# Mutating a minibinder against a bacterial TPM domain-containing protein

The target is a bacterial TPM domain-containing protein.

Target sequence: MAFLKIKSVRDYFTPEERERLTEALKEMELKTSAEIRIHLEKKCPSDPLDRAAYIFGKLGMHKTALRNGILLYVALEDHKFAFIGDVGINAVVQPNFWTDLRQKAQKYFGEGLYTQGLLEVIEETGLYLQKFFPYNKNDINELPDEISFEDRPSK

Starting binder sequence: GMTEEQRLLLGYVRAARAATAGQFVREARRALEGVQELAKINPSLDIHARHVKGFLQMVQEAKTDDERREIVASIANHLQAVLDVSLARDAQ

Modelled complex:
């Protein structure tokens, strides 16, 4: 094979896997007002938490009234990831919350099971935050997209 | 009393809420250094330093004063969160 096609970030997931992730995020919107979003990239040459924080801002995730946005960031080719929450999240989570969440994700991501790992993280995060940011039927979804990709930004 | 880092953070929060975006990047970078020092003692504060660092990059890329003002407010929110945690610990 003399020429390899350049794989887009989307191609790391089947259409079915992308739909499962979107559905999981939408189902969490019915349980918590916290806004959980995924951003996927190929490579992350720098610190993944620094990159995630920058992407958080670029996606406008700081623009929620309760400051309760959470970004799940993955760089698939560099095998790096980071999870980051806004001031509202960090004011209520226990000190070990992020470390435990990363350890759970690492077990799946270390085996290449990105969809399964993200699904587990979405569920654990949403159920944990339900007591601090309960769903309110008057809530507006303040962020536009559930999943964004490096070659198709949501804003 | 307040530590030097706490006074710096409070000063920045007050300035950011009153100021235009164009004059405060140097002050925000000093405030970031203050958060990074506090994070050495309380690692849970490190996440706020990461957000401030990202917003400082964004403010340099912003095209309008409204965008800059919003980014400044977001920086101030993180600095306030750090200050609240730091002051609560000292009141012990």
């Amino acid at each position: 094979m003399a020429f390899l096609k350049i794989k887009s970030v989307r191609d790391y997931f089947t259409p079915e896997e992308r739909e499962r992730l979107t559905e999981a995020l939408k189902e969490m919107e019915l349980k918590t007002s916290a806004e959980i979003r995924i951003h996927l990239e190929k490579k992350c040459p720098s610190d993944p938490l620094d990159r995630a924080a920058y992407i958080f801002g670029k996606l406008g995730m700081h623009k929620t009234a309760l400051r309760n946005g959470i970004l799940l960031y993955v760089a698939l080719e560099d095998h790096k990831f980071a999870f980051i929450g806004d001031v509202g999240i960090n004011a209520v989570v226990q000190p070990n919350f992020w470390t435990d969440l990363r350890q759970k994700a690492q077990k799946y991501f270390g085996e290449g099971l990105y969809t399964q790992g993200l699904l587990e993280v979405i569920e654990e995060t949403g159920l944990y935050l339900q007591k601090f940011f309960p769903y309110n039927k008057n809530d507006i979804n303040e962020l536009p997209d559930e999943i964004s990709f490096e070659d198709r930004p949501s804003k | 009393g307040m530590t030097e880092e706490q006074r710096l953070l409070l000063g920045y929060v007050r300035a950011a809420r009153a100021a235009t975006a164009g004059q405060f990047v140097r002050e925000a970078r000093r405030a970031l250094e203050g958060v990074q020092e506090l994070a050495k003692i309380n690692p849970s504060l490190d996440i706020h330093a990461r957000h401030v660092k990202g917003f400082l990059q964004m403010v340099q890329e912003a095209k309008t004063d409204d965008e800059r003002r919003e980014i400044v407010a977001s920086i101030a929110n993180h600095l306030q969160a750090v200050l609240d945690v730091s002051l609560a610990r000292d009141a012990q």

All structures and binding outcomes described here come from computational prediction, and none has been measured.

## Trial 1: F to Y at position 55 and N to D at position 77

In the binder's third helix, F55 packs against the target's G57 and H62. In its fourth, N77 lies against the target's R67. Evaluated together, the two mutations are predicted to help binding, and both enter the working design.

Y55 keeps the contact with H62 but leaves G57, while D77 adds a salt bridge to R67. Pairing a carboxylate with arginine is a plausible source of the gain, although neither mutation can be credited separately.

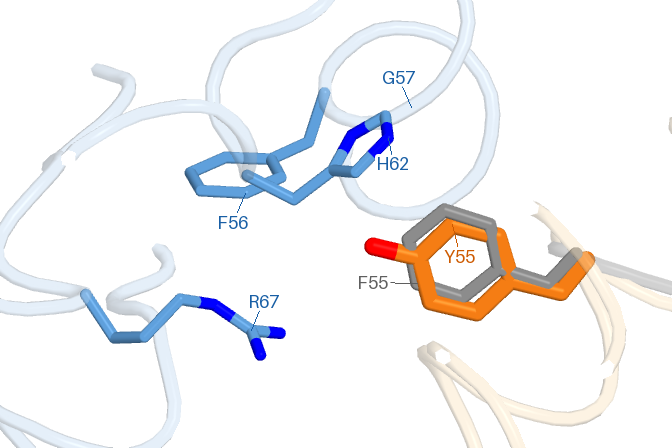
F to Y at position 55 near the target's F56, G57, H62 and R67, with the old side chain gray, the new one orange and target residues blue. The close-ups each come from a single predicted structure, whose polar contacts are dashed; the text goes by what most predictions agree on, which may be fewer bonds.

## Trial 2: R to L at position 50

The binder's R50, in helix 3, forms salt bridges with the target's D47 and D50 and packs against L49 and D50. For holding the target, leucine here is predicted to be strongly unfavorable, so R50 stays.

Leucine gives up the salt bridges and settles against the target's L49, A53 and I84, while the binder's I47 loses its contact with L49. The branched side chain may intrude on a hydrophobic patch that I47 already uses, disturbing the fit.

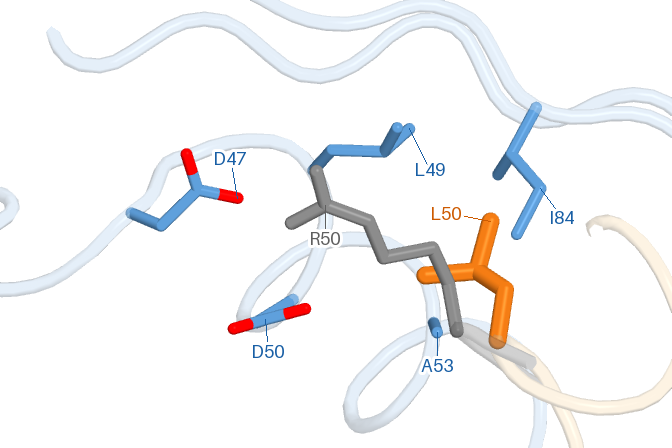
R to L at position 50, with the target's D47, L49, D50, A53 and I84.

## Trial 3: E to D at position 70

E70, in binder helix 4, makes a salt bridge with the target's K63. Should it be shortened to aspartate, the target is expected to be held about as tightly. The working design keeps E70.

D70 has the same charge but scarcely reaches K63, which suggests that this ion pair contributes little.

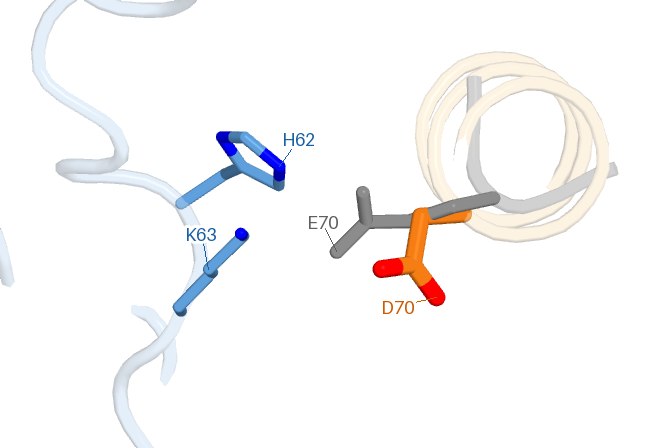
E to D at position 70, beside the target's H62 and K63.

## Trial 4: S to D at position 74 and D to N at position 77

On binder helix 4, S74 only grazes the target's H62, and D77 is paired with R67. In the prediction, this double mutation hurts binding severely, and it is discarded.

D74 packs against H62, hydrogen-bonds to it and takes over the salt bridge with R67, while N77 is left skimming R67 and the target's V87. These new contacts do not explain the loss. Confining a charge near H62 may cost more in lost hydration than it returns, but the trial does not separate the mutations.

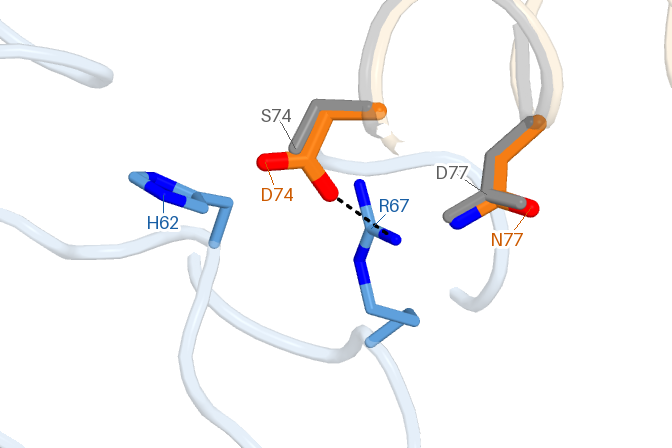
S to D at position 74 and D to N at position 77, with the target's H62 and R67.

## Trial 5: H to D at position 48

H48, in binder helix 3, rests against the target's V87. The computed effect of aspartate here is favorable, and D48 joins the working design.

D48 itself hardly meets V87, but contacts shift elsewhere. The binder's S74 and H78 gain hydrogen bonds to the target's H62 and R67, respectively, and its A81 now packs on V87. Meanwhile, binder residues E61 and D77 lose their salt bridges to K58 and R67, and R50 stops packing on the target's D50. Removing the histidine ring may let helix 4 seat more closely.

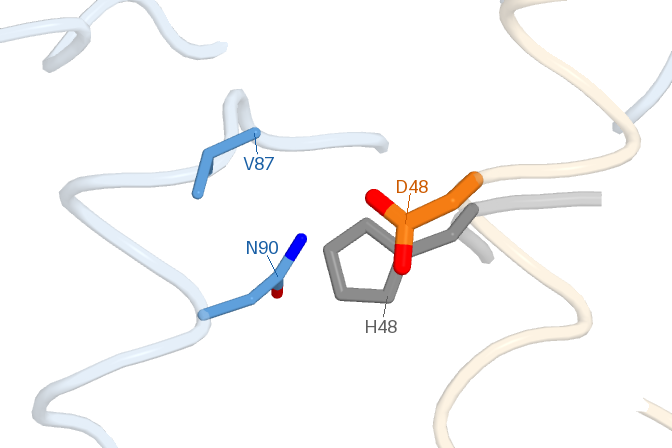
H to D at position 48, near the target's V87 and N90.

## Trial 6: R to E at position 50

The binder's R50 still pairs with the target's D47 and D50 and touches L49. With its charge reversed, the design is predicted to hold the target about equally well. R50 is retained.

E50 puts negative charge near both aspartates, yet keeps the L49 contact and hydrogen-bonds to the backbone of the target's D50. The salt bridges therefore seem dispensable, at least in this working design.

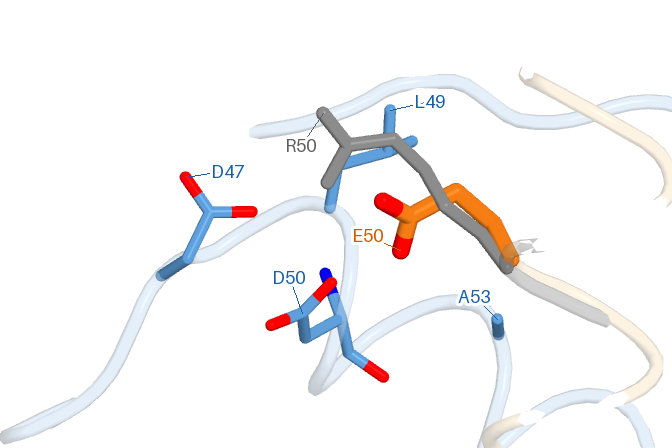
R to E at position 50, with the target's D47, L49, D50 and A53.

## Trial 7: S to Q at position 74 and V to A at position 82

In binder helix 4, S74 hydrogen-bonds to the target's H62, and V82 packs against V87. Together the mutations neither help nor hurt predicted binding, and neither is kept.

Q74 packs on H62, whose hydrogen bond passes to the binder's Y55. A82 largely withdraws from V87, and the binder's E70 loses its salt bridge to K63. The change of partners around H62 may offset these losses.

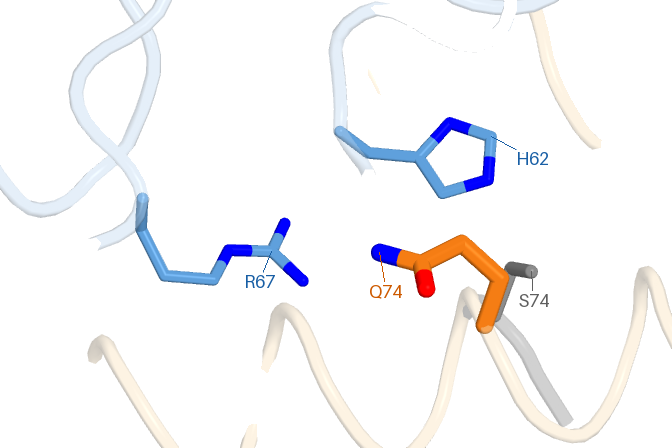
S to Q at position 74, beside the target's H62 and R67.

## Trial 8: E to M at position 70

Methionine replaces the binder's E70, the salt-bridge partner of the target's K63. The modelled effect on binding is negligible, and E70 stays.

M70 finds no lasting contact with the target. As with aspartate, losing the ion pair costs little, perhaps because water competes well for both charges.

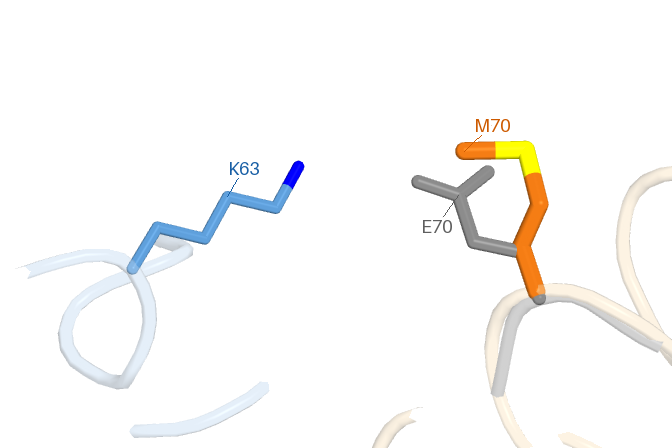
E to M at position 70, near the target's K63.

## Trial 9: E to M at position 70 and R to K at position 89

The binder's E70 pairs with the target's K63, while R89, late in helix 4, hydrogen-bonds to the backbone of the target's A91. If both are replaced, the expected hold on the target is about the same. The pair is not adopted.

M70 again makes no stable contact, and K89 only brushes A91. Neither polar link appears essential.

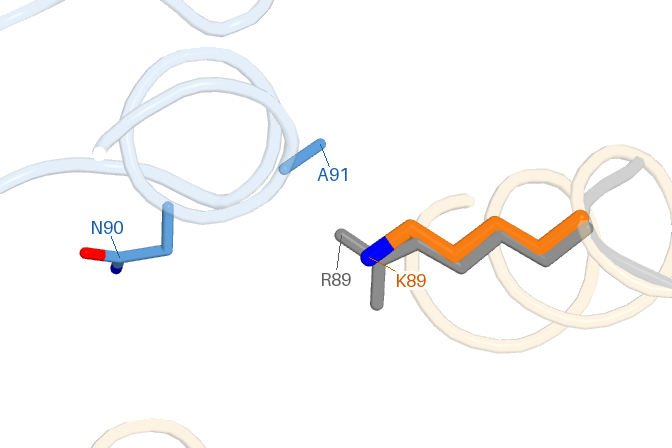
R to K at position 89, with the target's N90 and A91.

## Trial 10: M to R at position 58

M58, in binder helix 3, lies across the target's helical residues Y54, G57 and K58. Arginine here makes no clear difference to predicted binding, so M58 remains.

R58 preserves that packing and adds a hydrogen bond to the backbone of G57. Its long aliphatic stem probably stands in for methionine, with no evident benefit from the extra bond.

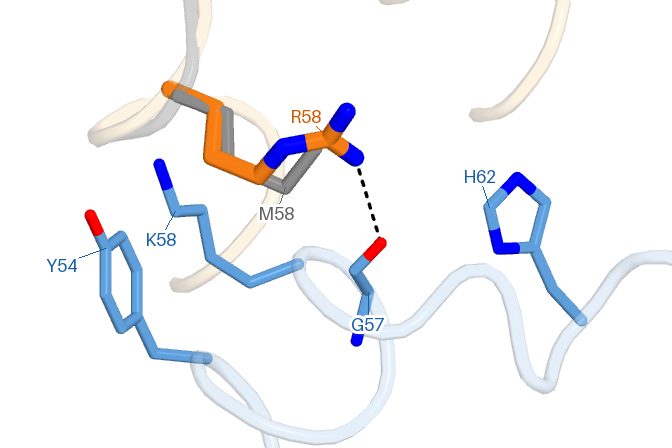
M to R at position 58, with the target's Y54, G57, K58 and H62.

## Trial 11: A to K at position 81

The binder's A81, in helix 4, packs against the target's V87. Lysine is computed to be neutral for binding and is not carried forward.

K81 also packs on V87. Its methylene groups can presumably supply the contact while its charge stays in water.

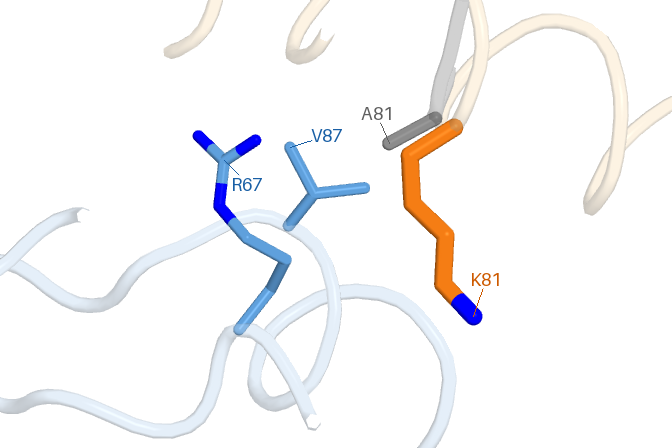
A to K at position 81, near the target's R67 and V87.

## Trial 12: E to K at position 61

E61, in binder helix 3, packs against the target's Y54 and hydrogen-bonds to it. Should lysine take its place, the target is predicted to be held about as firmly. E61 is kept.

K61 makes only glancing contact with Y54, so the glutamate's interaction with this ring seems to matter little.

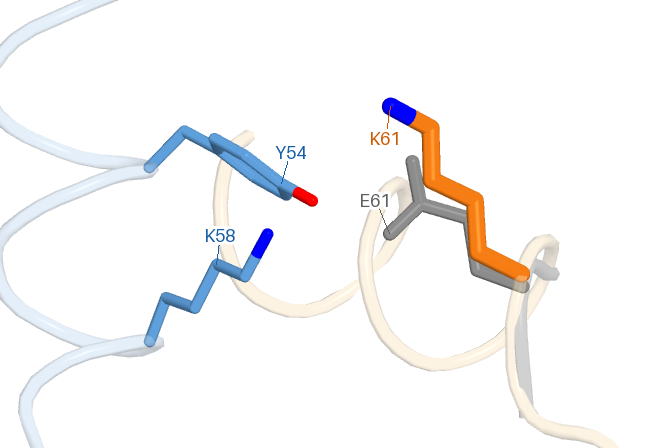
E to K at position 61, beside the target's Y54 and K58.

## Trial 13: R to V at position 50

Valine replaces the binder's R50, which pairs with the target's D47 and D50 and touches L49. Predicted binding neither improves nor suffers, and R50 stays.

V50 packs on L49 alone, without extending to A53 and I84 as leucine does. This fits the idea that leucine's penalty comes from its shape more than from lost charge, though leucine was tested before D48 entered the design.

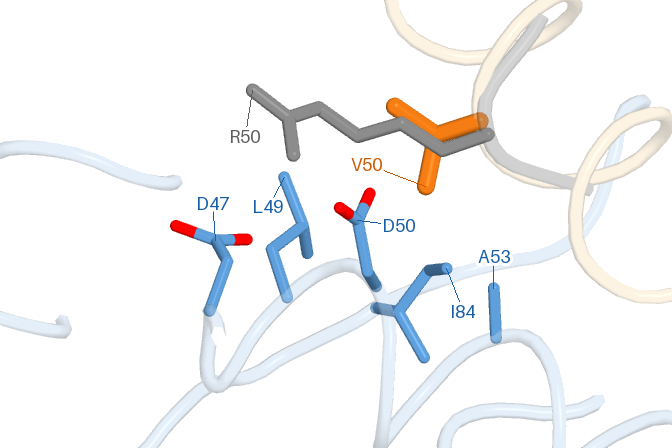
R to V at position 50, with the target's D47, L49, D50, A53 and I84.

## Trial 14: E to S at position 61 and D to N at position 77

The binder's E61 packs on and hydrogen-bonds to the target's Y54, while D77 by now only grazes R67. The combination has no appreciable effect on modelled binding and is set aside.

S61 loses steady contact with the target, and N77 remains marginal to R67. With the salt bridge already gone, the charge at position 77 appears to have little to do.

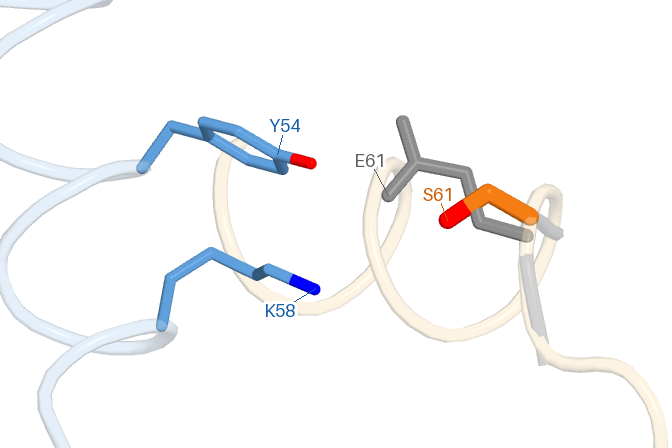
E to S at position 61, near the target's Y54 and K58.

## Trial 15: M to G at position 58

The binder's M58 covers the target's Y54, G57 and K58. With glycine instead, the expected grip on the target is much the same. The working design keeps M58.

G58 retains just a faint contact with Y54. The contacts do not explain why so much packing can go, especially as glycine also tends to destabilize helices.

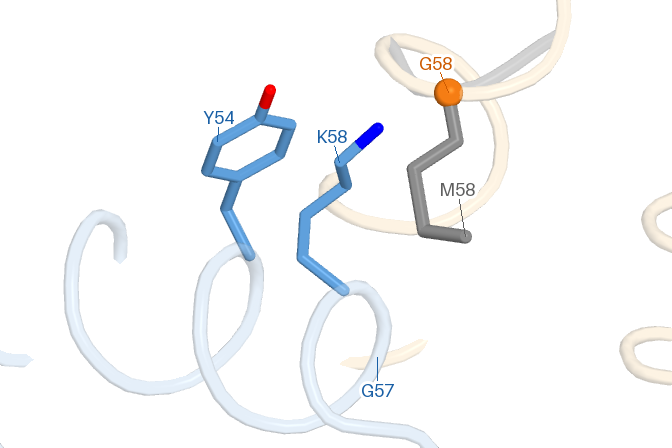
M to G at position 58, with the target's Y54, G57 and K58.

## Trial 16: D to G at position 48 and Y to H at position 55

In binder helix 3, D48 lightly touches the target's V87, and Y55 packs against H62. The two mutations leave predicted binding about where it was, and neither is adopted.

G48 has no persistent target contact, while H55 maintains ring packing on H62. This suggests that the gain in trial 5 owes more to removing histidine than to adding a charge.

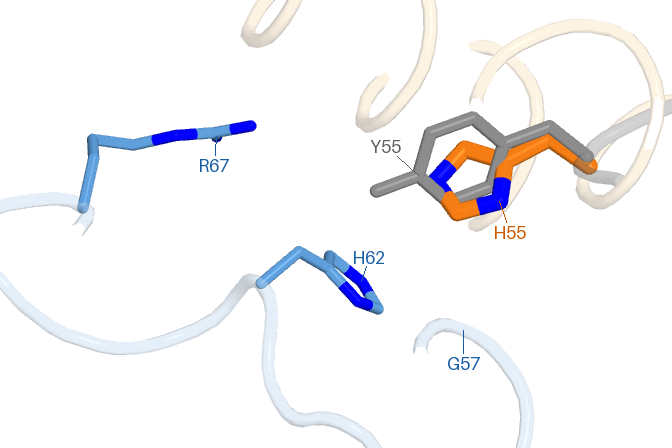
Y to H at position 55, with the target's G57, H62 and R67.

## Trial 17: R to K at position 89

The binder's R89, which hydrogen-bonds to the backbone of the target's A91, is now mutated alone. The computed result is neutral, and R89 stays.

K89 scarcely contacts A91, in agreement with trial 9. This bond near the end of the helix seems optional.

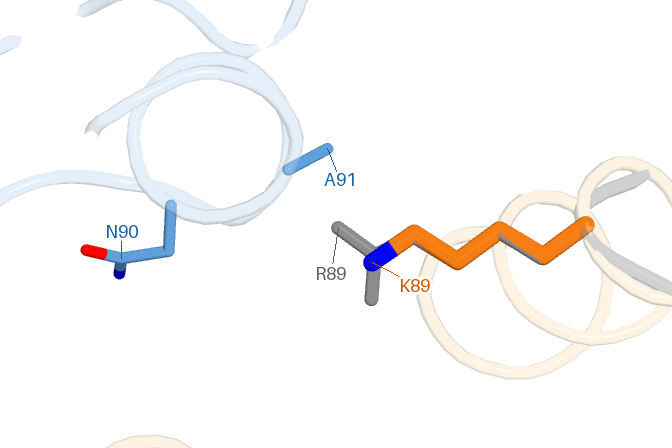
R to K at position 89, beside the target's N90 and A91.

## The final design and what the target favors

The best design is the one from trial 5, carrying H to D at position 48, F to Y at position 55 and N to D at position 77. It is predicted to bind far better than the start, with a confidently modelled interface.

Final binder sequence: GMTEEQRLLLGYVRAARAATAGQFVREARRALEGVQELAKINPSLDIDARHVKGYLQMVQEAKTDDERREIVASIADHLQAVLDVSLARDAQ

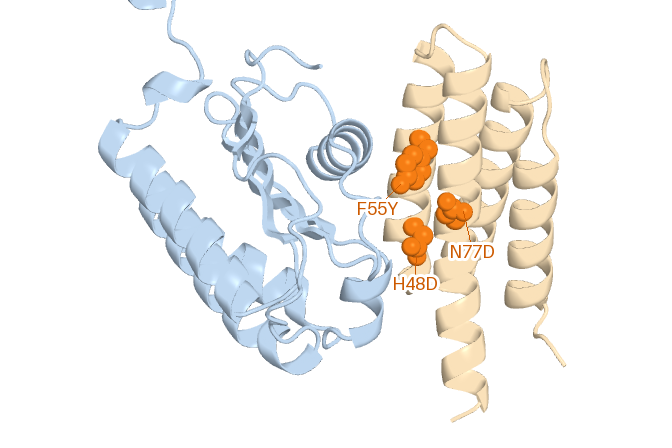
The final complex, with the target pale blue, the binder pale orange and the side chains that differ from the start as orange spheres.

The predictions favor a binder that lays helices 3 and 4 against the target. In helix 3, nonpolar I47 packs on the target's L49 and I84, and the H51 ring packs on F56 and I84 while bonding to the backbone of G85. The binder's K53 pairs with D50, and its Q57 rests on Y54. In helix 4, H78 bonds to the target's R67 and joins A81 and V82 around V87, while V85 meets A91. Of these binder positions only 81 and 82 were varied, so the importance of the rest is inferred from structure.

Among the tested binder positions, the predictions favor a small residue over histidine at 48, and accept a tyrosine or histidine ring at 55 and an uncharged polar residue at 74, both facing the target's H62. Positions 58, 61, 70, 81 and 89 tolerate the replacements tried, and position 50 accepts arginine, glutamate or valine. The changes to avoid are leucine at 50 and aspartate at 74 combined with asparagine at 77. Overall, the predictions appear to reward how the helices seat on this target more than any single salt bridge tested.